# Side-chain replacements in a minibinder against a TfoX domain

A methionine on one strand of the target lay beneath the binder's first helix, amid a patch of hydrophobic side chains. The target was a TfoX N-terminal domain-containing protein from Balneolaceae, and the binder was a 66-residue, three-helix miniprotein.

Target sequence: MSYNSKLEDRIDHFFIDNELLEKKKQMGGVGWLINGNMCFGIFEDLLVVRFEESIARSLVSKKGVSLFEQEQDDLNGFISLEPIIYNNNKAFRKFLTHSFDYTSTLPAKEHDDTRNLDLDL

Starting binder: QSEKLEMFMAALNAFYLFEFILRERGKGAAARFIEQYREALRRDDSPTAPAFLSFLDALERRLRRA

Backbone model:
């Protein structure tokens, strides 16, 4: 396993019976999506969570919180949380709830045929 | 931020788009999506490009089974 499966179990239990989240596994990680928009995910021991971009940028002054930057427009607003952050249950619940609430406001993800696929790996 | 994390995030996004296109537009459109992705990747000299090409090969195998 390339990701923290105990953290996966915690997320699954926190959102038990949720009908909006769709879980997908790829490339050794796991992500949860709402209408095609990634909300949060786990890779190794990192918990990535989506926020409104200005809020995400404001959170990264704390140790254990890093901004995830990617040129793909539909991956903006993610921060990475280290175990020191998500092992605090209050912080865990707050980050997941706020990320879920924000991501639920996003329009459903659709593919635009004219979209240029710019892959910065 | 590691290149492996970037690859995970990009692959998850690409997998969703592939499934959306296959479902809504059929096999031909999904095959074109994979080829457009390969073309963009050929211009990319990132060390993760070979692993991502392998991921695209897996999408093509999934397409054949659809």
């Amino acid at each position: 396993m390339s990701y923290n499966s105990k953290l996966e179990d915690r997320i699954d239990h926190f959102f038990i019976d949720n009908e909006l989240l769709e879980k997908k596994k790829q490339m050794g990680g796991v992500g949860w999506l709402i209408n095609g928009n990634m909300c949060f995910g786990i890779f190794e021991d990192l918990l990535v969570v989506r926020f409104e971009e200005s809020i995400a940028r404001s959170l990264v002054s704390k140790k254990g919180v890093s901004l995830f930057e990617q040129e793909q427009d539909d991956l903006n607003g993610f921060i990475s949380l280290e175990p020191i952050i998500y092992n605090n249950n209050k912080a865990f619940r707050k980050f997941l709830t706020h990320s879920f609430d924000y991501t639920s406001t996003l329009p459903a993800k659709e593919h635009d045929d004219t979209r240029n696929l710019d892959l910065d790996l | 931020q590691s290149e492996k994390l970037e690859m995970f995030m990009a692959a998850l996004n690409a997998f969703y788009l592939f499934e959306f296109i296959l479902r809504e537009r059929g096999k031909g459109a999904a095959a074109r999506f994979i080829e457009q992705y390969r073309e963009a990747l050929r211009r990319d000299d990132s060390p993760t490009a070979p692993a991502f090409l392998s991921f695209l090969d897996a999408l093509e195998r999934r397409l054949r089974r659809a």

That methionine was target M38. All structures were computed, and each outcome reflects how a structure prediction model rated the interface, with nothing measured. Each candidate carried replacements in the parent, the best binder up to that point.

## 1. Y16H/T48L/F55N

Binder Y16 rested against target L33, G36 and K109, T48 grazed L121, and F55 covered Q26 and M27. The candidate ranked far lower. The model could not place it reliably, perhaps because two aromatic contacts were altered at once.

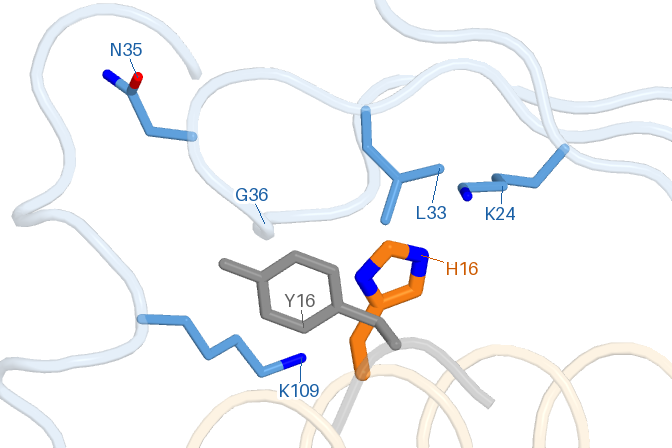
Y16H beside target L33, G36 and K109, with the old side chain gray, the new one orange and target residues blue. Each close-up shows one of several predicted models, with close polar atoms joined by dashes; the discussion ignores those that don't recur across predictions.

## 2. D44S/D45P/F52R

Binder F52 lay against target L121, which D44 only brushed, and D45 had no lasting partner. This set came out ahead in the prediction and became the parent. R52 formed a salt bridge with target D73, and S44 made a backbone hydrogen bond to Q72. A positive charge plausibly suited this acidic loop, although no replacement was tested alone.

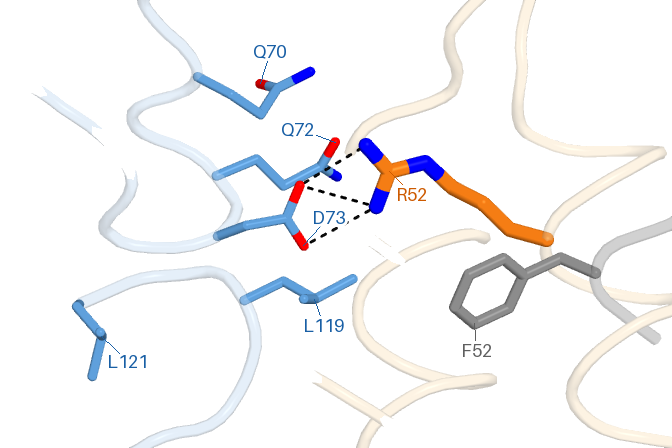
F52R with target Q72, D73 and L121.

## 3. K4A/L12Y/F20E

In the parent, K4 touched target F43, F20 touched E110, and L12 sat among K24, Q26, G31 and M38. By the model, the candidate was much less likely to bind. No dependable pose emerged; tyrosine may have been too bulky for the leucine's place.

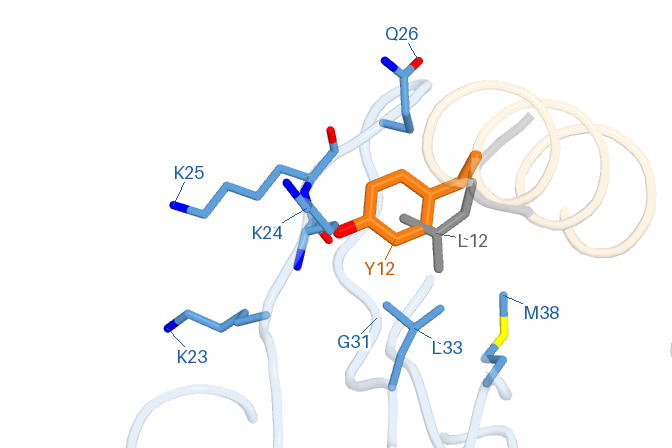
L12Y laid onto the parent's pose, among target K24, Q26, G31 and M38.

## 4. N13W

Binder N13 hydrogen-bonded to target K109 and the D73 backbone, and touched L75. The replacement was computed to be strongly unfavorable. The binder's placement became uncertain, suggesting that a large indole could not stand in for the small polar amide.

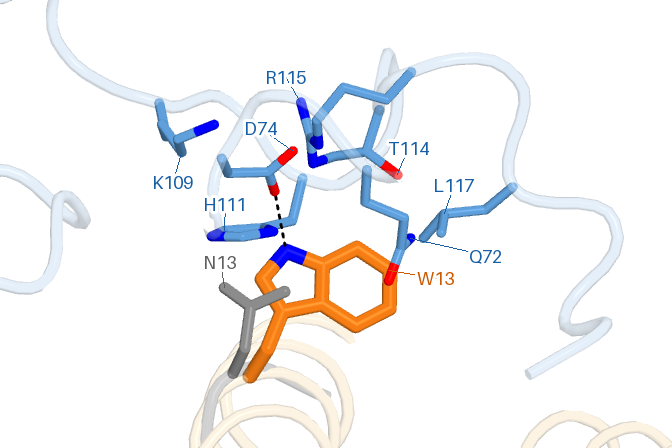
N13W near target Q72, D74 and K109.

## 5. F15D

The ring of binder F15 leaned on target Q26. Aspartate ranked higher and was carried forward. It made a salt bridge with target K24 and a hydrogen bond to Q26, while binder E19 lost its own bridge to K24. A carboxylate probably matched these polar strand residues better than a hydrophobic ring did.

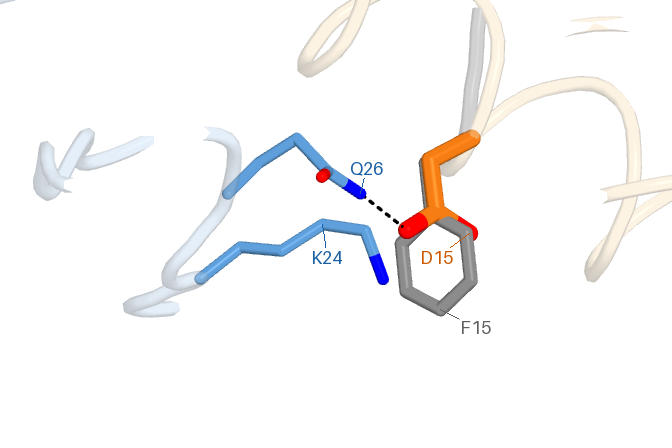
F15D with target K24 and Q26.

## 6. M9Y/L12Y/F20E

Binder M9 nestled among target M38, V48, F68 and F78, while L12 met K24, Q26 and M38. F20 had no stable contact in this parent. The candidate fell far behind in the prediction. It had no reliable pose, possibly because the two tyrosines crowded the surface around target M38.

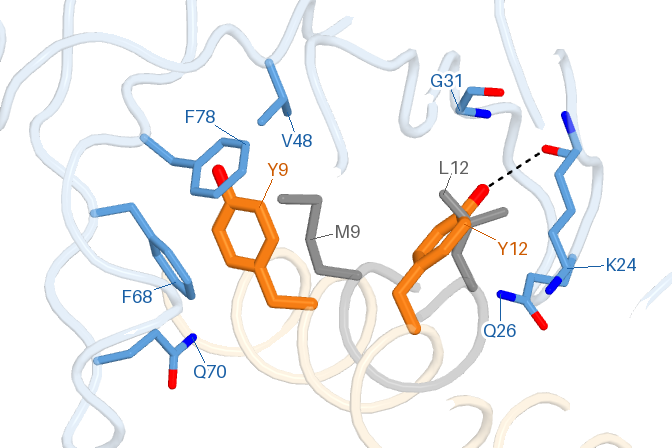
L12Y and M9Y with target K24, Q26, V48, F68 and F78.

## 7. M9F/L12M/R52Q

Binder M9 and L12 both touched target M38, and R52 paired with D73. Together, the replacements were expected to hurt badly. F9 kept the methionine's partners, but M12 left target M38 and Q52 lost the salt bridge. The pose shifted and binder Q1 lost its contacts, so the cost may have had several sources.

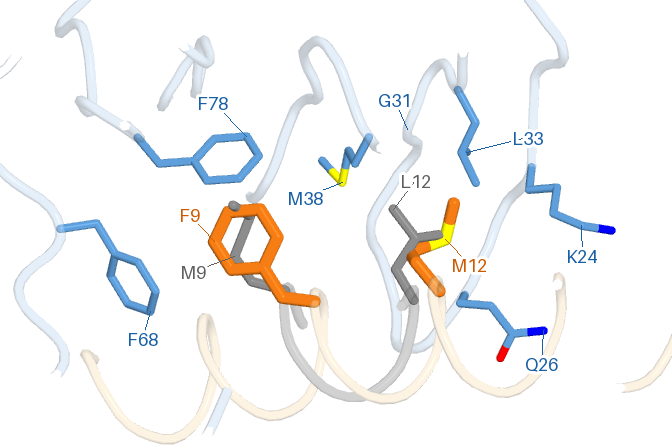
M9F and L12M with target K24, Q26, M38, F68 and F78.

## 8. A10Q/F20T/R32Y

Binder A10 skimmed target D73 and L75, while F20 and R32 lacked steady partners. The ranking was essentially unchanged, and the parent stayed. Q10 hydrogen-bonded to target Q70 and T20 reached H111, but binder E6 lost its bond to Q70. Gains and losses apparently cancelled.

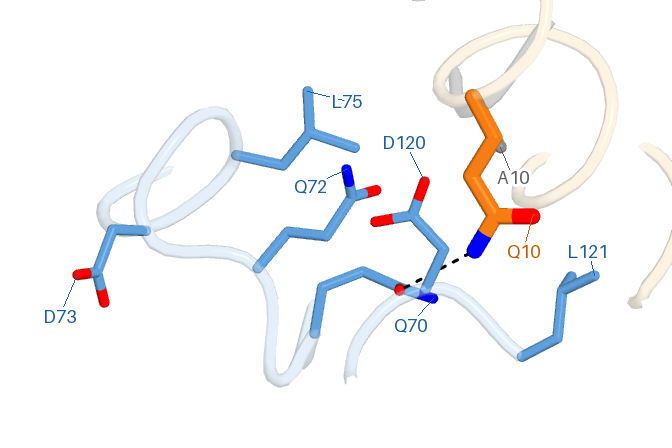
A10Q near target Q70, D73 and L75.

## 9. F8W/L12Y/N13Y

Binder F8 lay over target G29, V30, I42 and F43, L12 met K24, Q26 and M38, and N13 bonded to D73 and K109. The candidate ranked much lower. All three new side chains hydrogen-bonded to the target backbone, but the binder moved and its Q1 and E6 lost contacts. The added bulk likely displaced the helix.

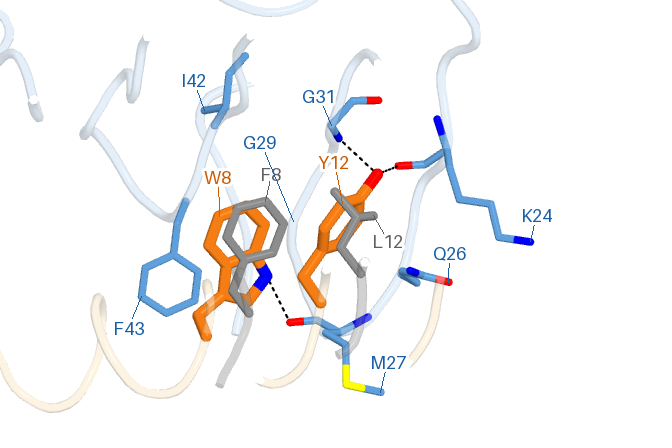
F8W and L12Y with target K24, M27, G29, G31 and F43.

## 10. Y16R/R43H/R52Q

Binder Y16 contacted target K24, L33 and G36, R52 bridged to D73, and R43 had no regular partner. The set was computed to be unfavorable. R16 kept target L33 and gained a salt bridge with D74, while Q52 only brushed Q70 and Q72. The new bridge seemingly did not repay the loss of the ring and the old bridge.

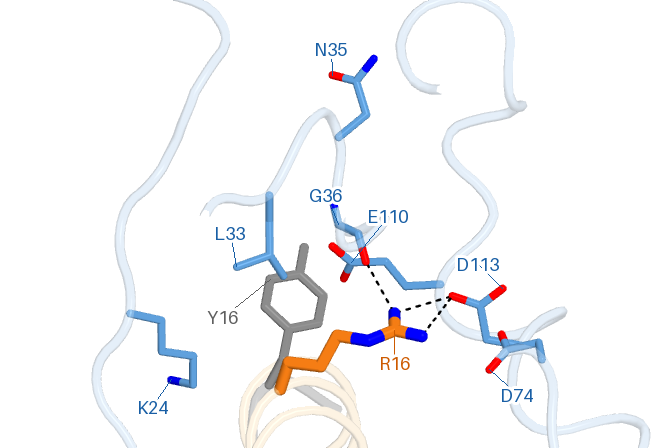
Y16R with target L33, G36 and D74.

## 11. L5D/M7K/F20E

Binder L5 sat against target F43, V48 and F68, M7 touched M27, and F20 had no firm contact. The model judged this candidate far less likely to bind. It found no convincing pose, perhaps because burying charges against hydrophobic side chains is costly.

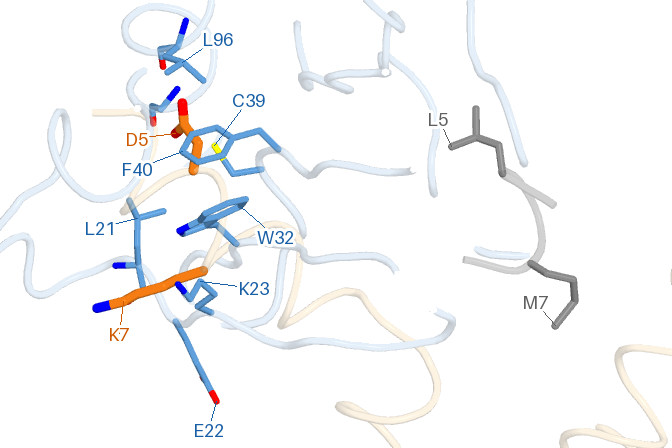
L5D and M7K laid onto the parent's pose, with target W32, C39 and F40 among the residues drawn.

## 12. M9F

Binder M9 occupied the hollow formed by target M38, V48, F68 and F78. Phenylalanine alone came out far behind in the prediction. It touched the same residues, yet the pose shifted, binder L5 left target V48, and binder Q1 lost its hold. The rigid ring probably fitted less well than a flexible chain.

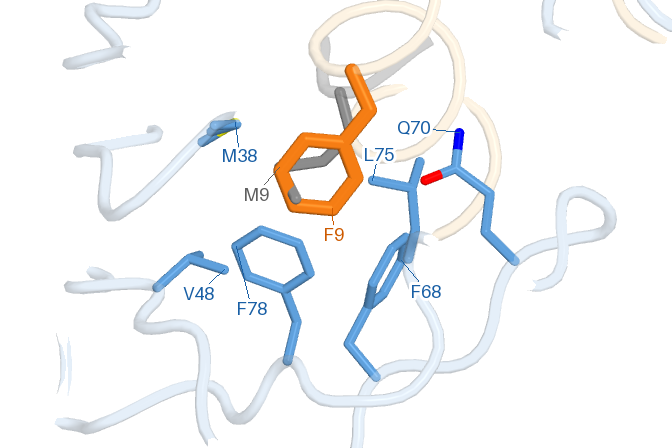
M9F among target M38, V48, F68 and F78.

## 13. Q36W

On the binder's second helix, Q36 made glancing contact with target L117 and D120. The candidate ranked about level with the parent and was not kept. W36 settled against L117, but extra packing on the target's tail appeared to add little.

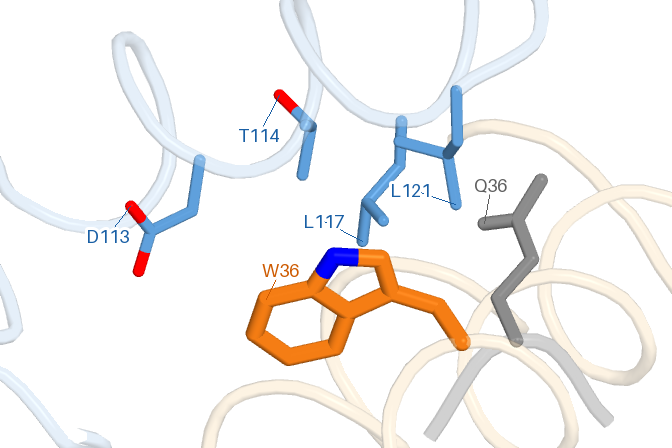
Q36W near target D113, L117 and L121.

## 14. L5Y/F8Y/M9L

Binder L5, F8 and M9 together covered the hydrophobic patch that included target M38, F43, V48 and F68. These replacements were expected to hurt. Y8 gained hydrogen bonds to the backbone of target V30 and I42, but the pose moved, Y5 lost V48, and L9 lost both V48 and F78. Poorer packing may have outweighed the new bonds.

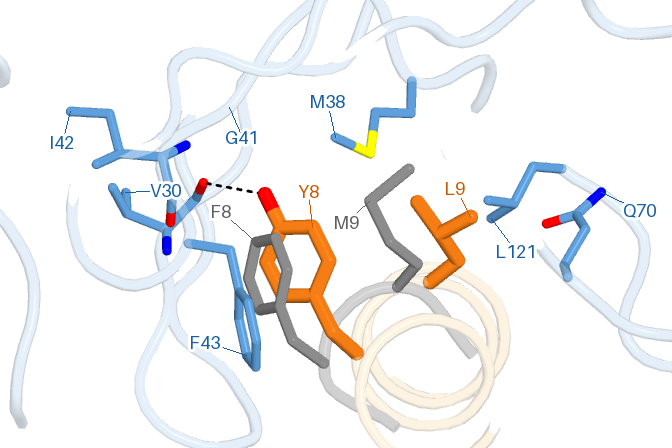
F8Y and M9L with target V30, M38, I42 and F43.

## 15. A11N/R43H/R52Y

Binder A11 fitted against target Q26 and M27, R52 paired with D73, and R43 made no lasting contact. The result was computed to be very unfavorable. N11 lost target M27, and neither H43 nor Y52 held a partner. The missing salt bridge, the larger polar residue at position 11, or both could have been responsible.

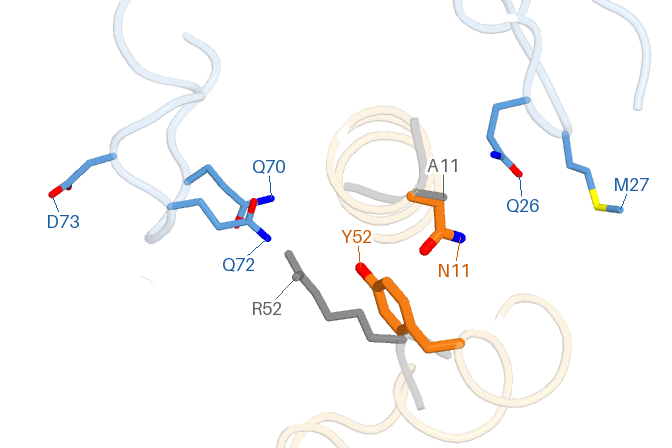
A11N and R52Y with target Q26, M27 and D73.

## 16. L5D/L12Y/R52F

Binder L5 touched target F43, V48 and F68, L12 touched K24, Q26 and M38, and R52 bridged to D73. This candidate ranked far below the parent. With no trustworthy pose, the effects of a buried charge, extra bulk and a lost bridge could not be separated.

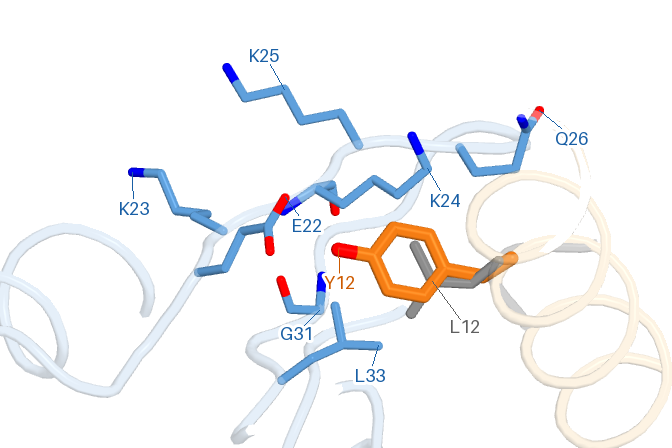
L12Y laid onto the parent's pose, beside target K24, Q26, G31 and L33.

## 17. L12Q

Binder L12 lay between target K24, Q26 and M38. With glutamine there, the design was much less likely to bind, by the model. The pose shifted, and Q12 left target K24 and Q26, touching M38 and L75. Because the two side chains are similar in size, the position probably needed leucine's nonpolar, branched shape.

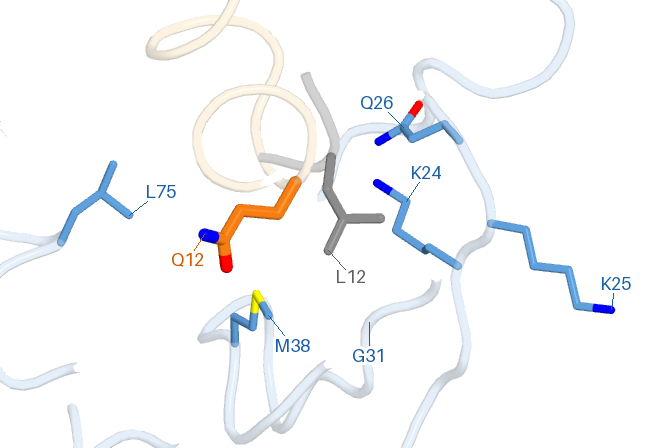
L12Q with target K24, Q26, M38 and L75.

## 18. L5T/F20E/I21A

Binder L5 rested on target F43, V48 and F68, while F20 and I21 had no steady contacts. The candidate came out ahead in the prediction and was kept. T5 retained target F43 and F68 in a shifted pose, where binder M9 and N13 reached target L121 and binder L12 reached L33. Binder Q1 and E6 lost contacts, as they had in several lower-ranked candidates, so the contacts did not clearly explain the gain.

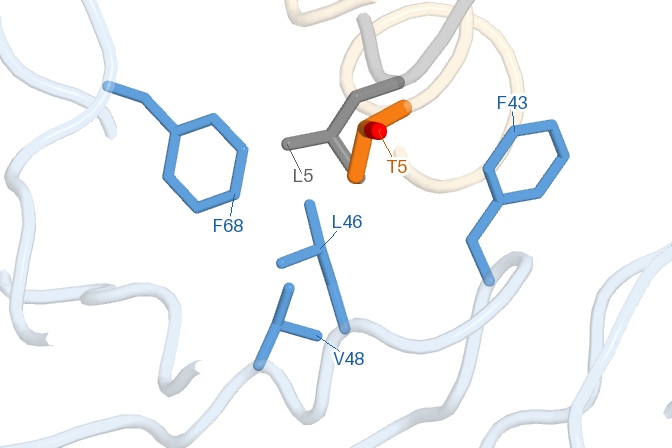
L5T with target F43, V48 and F68.

## The resulting design

Candidate 18 was the best overall and ranked far higher than the start. It carried L5T/F15D/F20E/I21A/D44S/D45P/F52R.

Final binder: QSEKTEMFMAALNADYLFEEALRERGKGAAARFIEQYREALRRSPSPTAPARLSFLDALERRLRRA

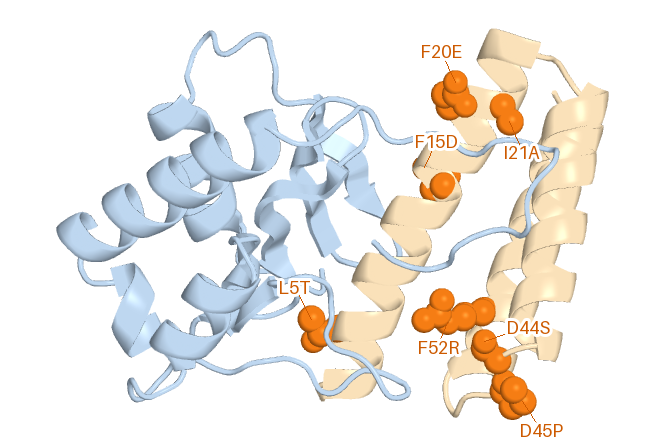
The final complex, with the target pale blue, the binder pale orange and side chains that differ from the start as orange spheres.

## What this target wants from a binder

The predictions favored a closely fitted hydrophobic face on the binder's first helix: F8 over target G29, V30 and F43, flexible M9 among M38, V48, F68 and F78, and L12 between K24, Q26 and M38. Small A11 and aromatic Y16 flanked this core, and position 5 accepted threonine.

Around the core, the model preferred complementary charges. Aspartate at binder position 15, facing target K24, was the only gain isolated by a single replacement. Binder R52 paired with the target's acidic loop, first at D73 and finally at E71. Every candidate that removed it ranked lower, though each carried other replacements too.

The predictions argued most directly against M9F, L12Q and N13W, while L12Y and L5D appeared only in combinations that fell far behind. Extra hydrogen bonds did not rescue candidates with a bulkier core, and a larger side chain against the target's tail brought no predicted benefit.